User: The target is the bacterial flagellar biogenesis repressor FlbT.

Target sequence: MALKISLKPNERMIIGGAVIRNGGKASEFHVENKVPILREKDILGEQDATTPCRNLYLVIQLMYIDEVNLSTYNNTYWELVKALVDAAPSMTPTLDSISECIVGGNYYQALKLTRDLIDYEEELIRHAG

Starting nanobody, numbered sequentially: QWQLVESGGGLVQAGGSLRLSCTASGFTVSDVLIGWYRQTAGNEREWVAFIIGLGLTGYADSVKGRFTISRDNAKNTVYLQMNSLKPEDTAVYYCAARDVLHVRDIHWGQGTPVTVSS

The two are predicted to dock like this:
Amino acid sequence: MALKISLKPNERMIIGGAVIRNGGKASEFHVENKVPILREKDILGEQDATTPCRNLYLVIQLMYIDEVNLSTYNNTYWELVKALVDAAPSMTPTLDSISECIVGGNYYQALKLTRDLIDYEEELIRHAG
Amino acid sequence: QWQLVESGGGLVQAGGSLRLSCTASGFTVSDVLIGWYRQTAGNEREWVAFIIGLGLTGYADSVKGRFTISRDNAKNTVYLQMNSLKPEDTAVYYCAARDVLHVRDIHWGQGTPVTVSS
Repeated sequence: MALKISLKPNERMIIGGAVIRNGGKASEFHVENKVPILREKDILGEQDATTPCRNLYLVIQLMYIDEVNLSTYNNTYWELVKALVDAAPSMTPTLDSISECIVGGNYYQALKLTRDLIDYEEELIRHAG
Repeated sequence: QWQLVESGGGLVQAGGSLRLSCTASGFTVSDVLIGWYRQTAGNEREWVAFIIGLGLTGYADSVKGRFTISRDNAKNTVYLQMNSLKPEDTAVYYCAARDVLHVRDIHWGQGTPVTVSS
């Protein structure tokens, strides 16, 4: 089944390793194949990777969109998970779920769970301050 | 325009050390993924190390524990400290940069040769 995509004017997305930017008018199209897709709202830039959980998100994002270097990102992923578990043991159940997705190659679902982890991290930072 | 200039390559005995430098112009090294690659004759370029974000690093298994990548933002320079060098580390070493969104648009330096003699 094809996936329907609606882009706002000038909206960016990543599709199949390409970065596209819509023109000046809204666009609608169908993606007929299963390819990695990240909408602008789900894309994390390097300048936004300012916390450990955001760094985890960035690594998973790279695993998803830069498949050629997957083995290298995988090593970094596990090192980050170890560091997070050591620093914040309360994150362990969510990190386990994310890691199950990583082992299964479900990188988009891993990103969704990592967004939840980022929200939790922000709560921890707020309460520590 | 983005430019990357490697330096620090040379001839070294097995067990020795070298420090490679990669100085960037046209962009800020902390805004991108910087990696080191190496290539031996007749082979594809092999990924060695990267640094990104707040200093997050990754290493190929073949160099882990012996090589260290680091970044000096004030000098807009990335380093590769290579210790306990082996003849198998002989290669041309390339610095490469890419935006984390445009992962297929890789900007390469010219390369710096490293020879490790037994």

Model: All structures and binding changes here are computed predictions, not laboratory measurements.

User: What does D31Y do in CDR1?

Model: It is predicted to be harmless but no improvement, so the starting design remains the current lead. Aspartate hydrogen-bonds to target Q47, whereas tyrosine rests against it, apparently an even trade.

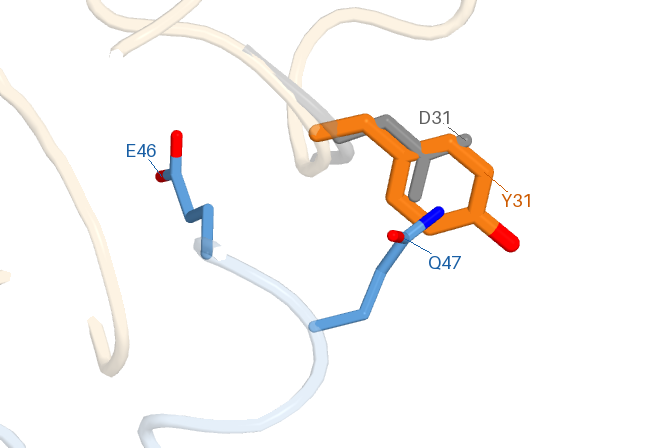
D31Y near target E46 and Q47, with the old side chain gray, the new one orange and target residues blue. Here and below, any dashes link polar atoms that lie close in one sampled model; the description keeps to bonds found in a majority of the models.

User: And F50Y/I52E/Y59L/V103I?

Model: This set is predicted to destabilize the complex severely, leaving no reliable pose. In the current lead, F50 lies against target T72, Y73 and T76, and I52 against target E46 and L58. Glutamate beside an acid and a leucine may be unfavorable, though the trial cannot isolate it.

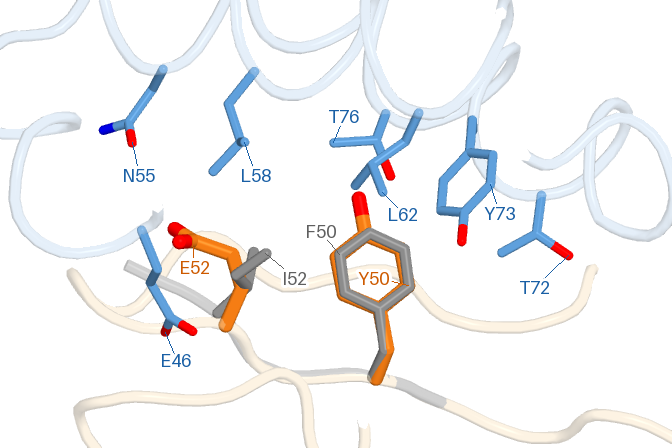
F50Y and I52E overlaid on the earlier pose, near target E46, L58 and Y73.

User: How about S30N/L54D/R98N/V100I?

Model: It is expected to hurt badly, and the variant cannot be placed with confidence. Binder R98 forms a salt bridge with target D66 and a hydrogen bond with target Y73. Asparagine lacks that charge and reach, which is one possible cause.

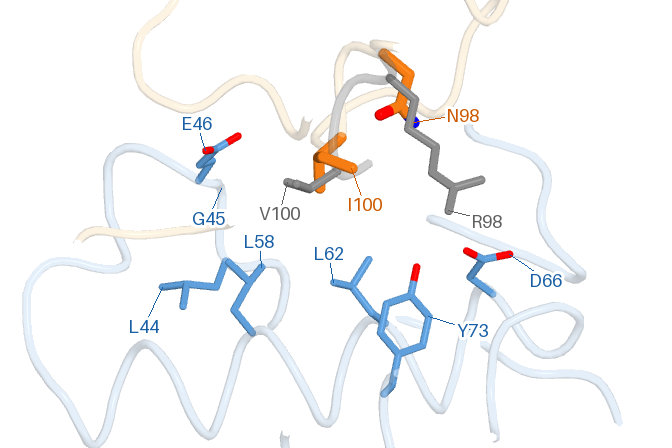
V100I and R98N on the earlier pose, with target E46, L58, D66 and Y73.

User: What about S30T alone?

Model: The mutation is predicted to be neutral and is not kept. Serine and threonine both only graze target E46, so the extra methyl group probably has little to act on.

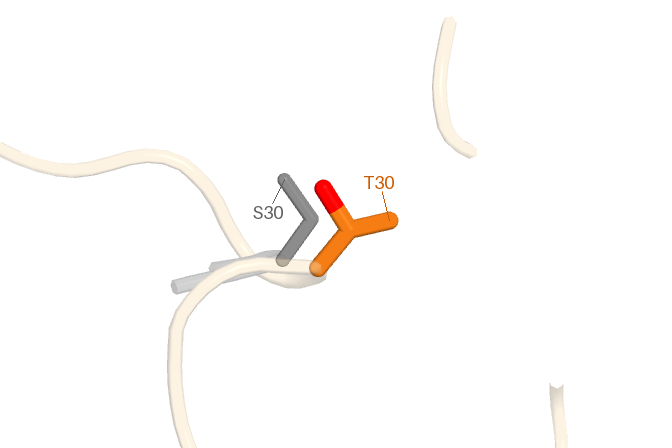
S30T, with no target residue close enough to draw.

User: What happens with T57I in CDR2?

Model: It is predicted to be helpful and joins the current lead. Either residue only brushes target T76, so local contacts do not explain the gain. Elsewhere, binder R104 gains a salt bridge to target D66 and binder L54 reaches target Q47, while binder I52 leaves target L58. The effect may be indirect.

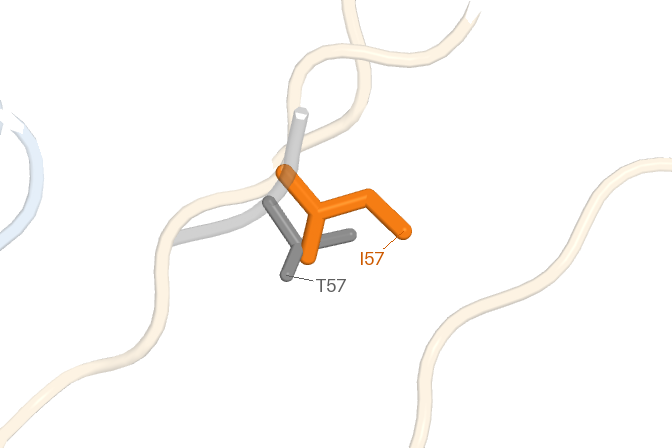
T57I, with no target residue within drawing range.

User: How does F50L/L54Y/R98H/V103S fare?

Model: It is predicted to be very harmful, with no dependable pose. It removes the binder's F50 ring and R98 side chain, and puts a polar serine where V103 meets target I65 and D66. Any of these losses, or the bulkier Y54, could matter.

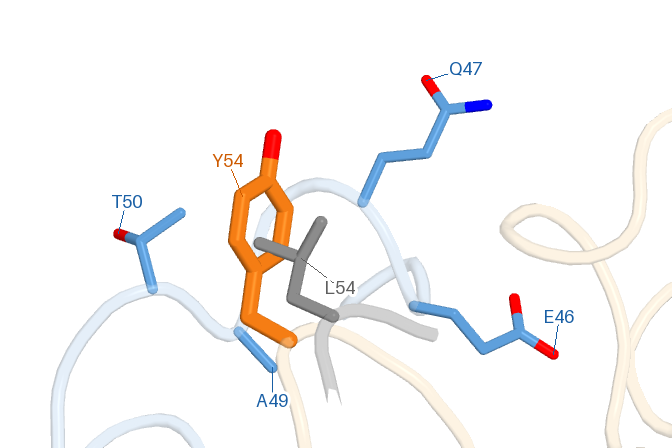
L54Y beside target E46, Q47, A49 and T50.

User: And S30K/R98S/L101R/R104Q?

Model: These mutations are expected to hurt greatly, and the new contacts are uncertain. Both binder arginines that pair with target D66 disappear, while a charge replaces L101 against target I14 and I43. Lost charge pairing and disrupted hydrophobic packing are both plausible causes.

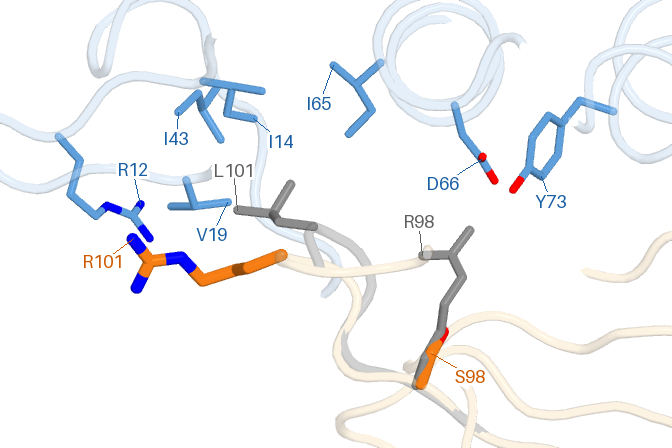
L101R and R98S superimposed on the earlier pose, near target I14, I43, D66 and Y73.

User: What does V32H/L33V/H102M/R104L do?

Model: It is predicted to destabilize the complex. Shortening binder L33 loses its contact with target L62, and M102 only skims target V19, where histidine sat closely. Binder L104 lies against target G17 but cannot keep the salt bridge to target D66. These losses may add up.

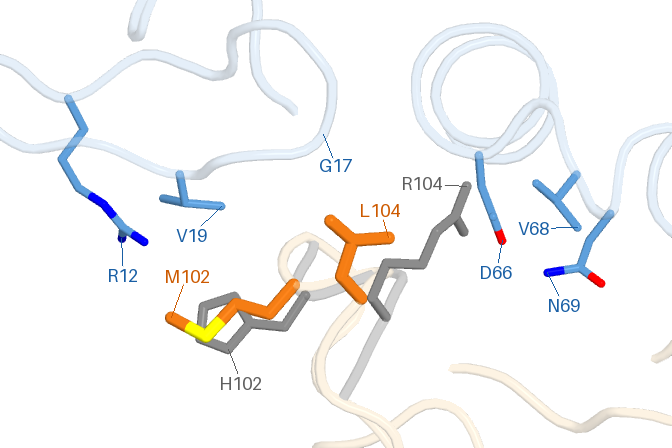
R104L and H102M among target G17, V19, D66 and V68.

User: What about G53N/L54P/G55A/D99K?

Model: This combination is predicted to stabilize the complex and is carried forward with T57I. Binder G53 only grazes target E46 and Q47, whereas N53 hydrogen-bonds to target N55. P54 gives up leucine's contacts with target Q47 and T50. Binder positions 55 and 99, previously without steady partners, now brush the target, A55 at N55 and L80, and K99 at E46.

Binder I57 and V100 also gain backbone hydrogen bonds to target T76 and E46, respectively. Replacing two glycines and adding proline may stiffen CDR2 in a useful shape, but no single mutation can take the credit.

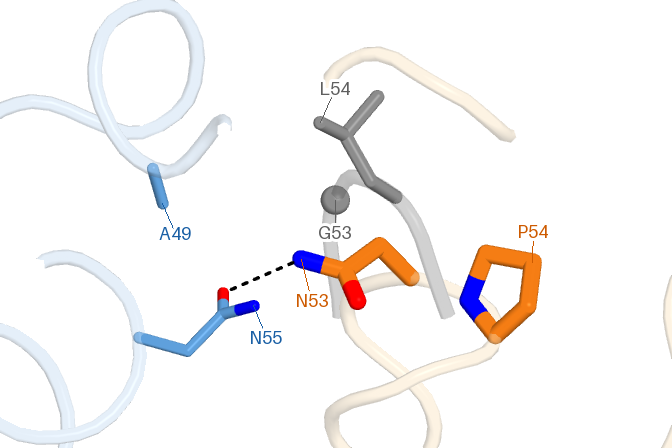
L54P and G53N near target A49 and N55, with the old binder laid onto the new pose.

User: And L101R by itself?

Model: It is predicted to be severely harmful, and no trustworthy pose emerges. In the current lead, L101 nestles against target I14, Q61 and I65. This largely nonpolar patch probably accommodates a long, charged side chain poorly.

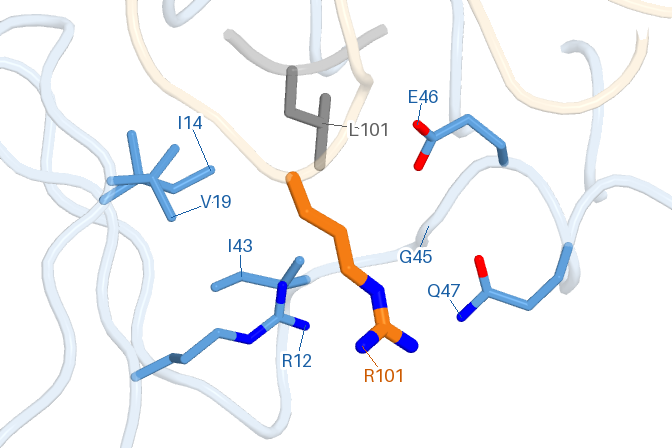
L101R placed on the earlier pose, near target R12, I14, V19 and I43.

User: How does L56T compare?

Model: It is expected to neither help nor hurt, so the current lead stands. Leucine contacts target N55, L58 and V59, while threonine hydrogen-bonds to that N55. The new bond may offset the lost packing, although binder V100 also loses its backbone bond to target E46.

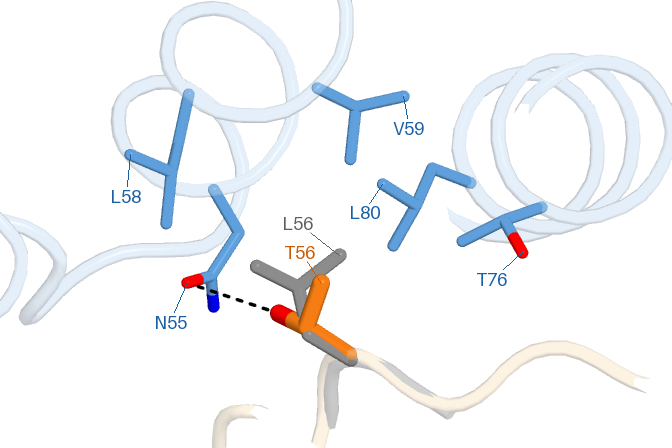
L56T beside target N55, L58 and V59.

User: What about D31N/N53Y/A55Y/V103H?

Model: The set is predicted to destabilize the complex greatly, with no reliable placement. It removes the binder N53 amide that bonds to target N55 and puts histidine where V103 meets target I65 and D66. Three new rings might crowd the interface.

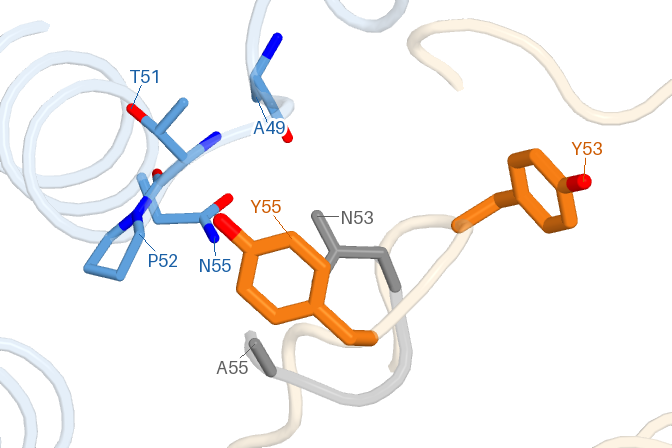
A55Y and N53Y overlaid on the earlier pose, with target A49, T51, P52 and N55.

User: And I52M/A55L/R98W/H102Y?

Model: This one is expected to hurt. Binder W98 only grazes target Y73, losing arginine's hydrogen bond, and residue 52 shifts from target L58 to E46. Binder L55 picks up target T51, and Y102 stays against target V19. Binder I57 also loses its backbone bond to target T76, so lost hydrogen bonds may outweigh the new packing.

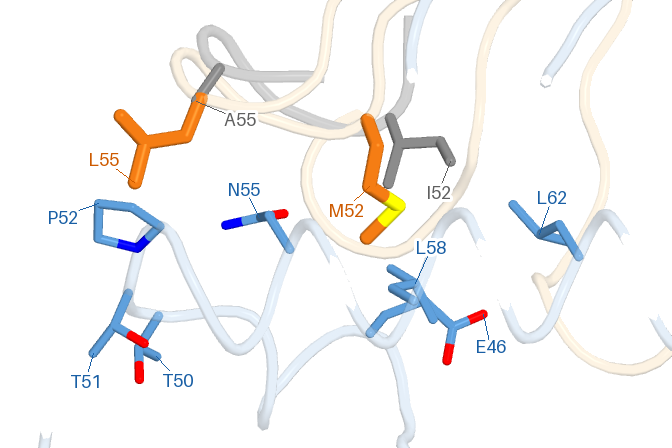
A55L and I52M near target E46, T51 and L58.

User: What happens with F50T/I57H/L101T/H102V?

Model: Together they are predicted to be very harmful. Binder T50 loses the ring's contacts with target T72, Y73 and T76, and T101 keeps target I14 but not Q61 or I65. Binder H57 retains the backbone bond to target T76, and V102 still meets target V19. That suggests, without proving it, that the threonines are too small or polar.

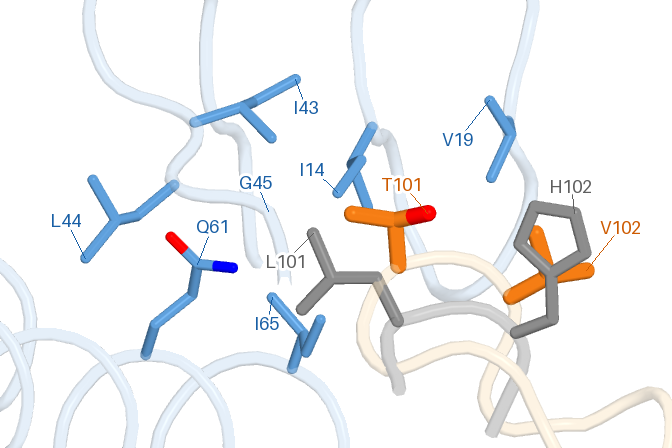
L101T and H102V with target I14, V19, Q61 and I65.

User: How about D31H/I52L/L101F/R104S?

Model: It is predicted to be harmful. Binder H31 settles against target Q47, L52 adds target E46 to L58, and S104 brushes target G17 where arginine had no steady partner. F101 spreads over target R12, I14, V19 and I43 but leaves Q61 and I65. That shift may be costly, though the contacts give no clear explanation.

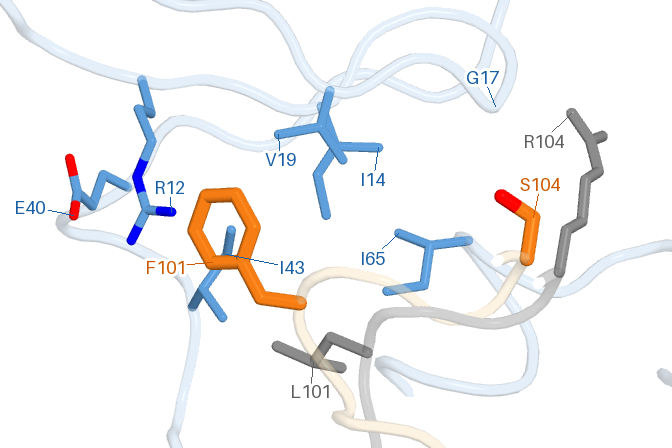
L101F and R104S near target R12, I14, G17, V19 and I43.

User: Which design comes out best?

Model: The one carrying G53N/L54P/G55A/T57I/D99K, which together are predicted to stabilize the complex greatly relative to the start, with a confidently modelled interface.

Its sequence is: QWQLVESGGGLVQAGGSLRLSCTASGFTVSDVLIGWYRQTAGNEREWVAFIINPALIGYADSVKGRFTISRDNAKNTVYLQMNSLKPEDTAVYYCAARKVLHVRDIHWGQGTPVTVSS

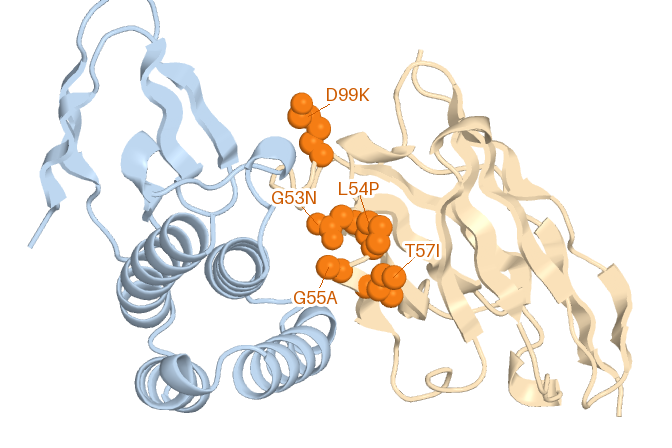
The whole final complex, with the target pale blue, the binder pale orange and side chains that differ from the start as orange spheres.

User: What does this target want from a binder?

Model: The predictions favor hydrophobic coverage of a mostly helical surface. In CDR2, that means an aromatic F50 against target T72, Y73 and T76, and an aliphatic I52 against target L58. In CDR3, it means V100 against target L58 and L62, L101 against target I14, Q61 and I65, and V103 beside target I65.

They also favor polar partners around that core: binder N53 for target N55, R98 for target Y73, and the unvaried framework residues D61 and K64 for target N75 and E79. I57 and the N53/P54/A55/K99 set are preferred, while binder positions 30, 31 and 56 tolerate the single mutations tried.

The clearest thing to avoid is arginine at binder position 101. Shrinking F50, placing an acid at 52, replacing R98 or adding bulky rings at 53 and 55 also looks unfavorable, though that evidence comes only from combined mutations.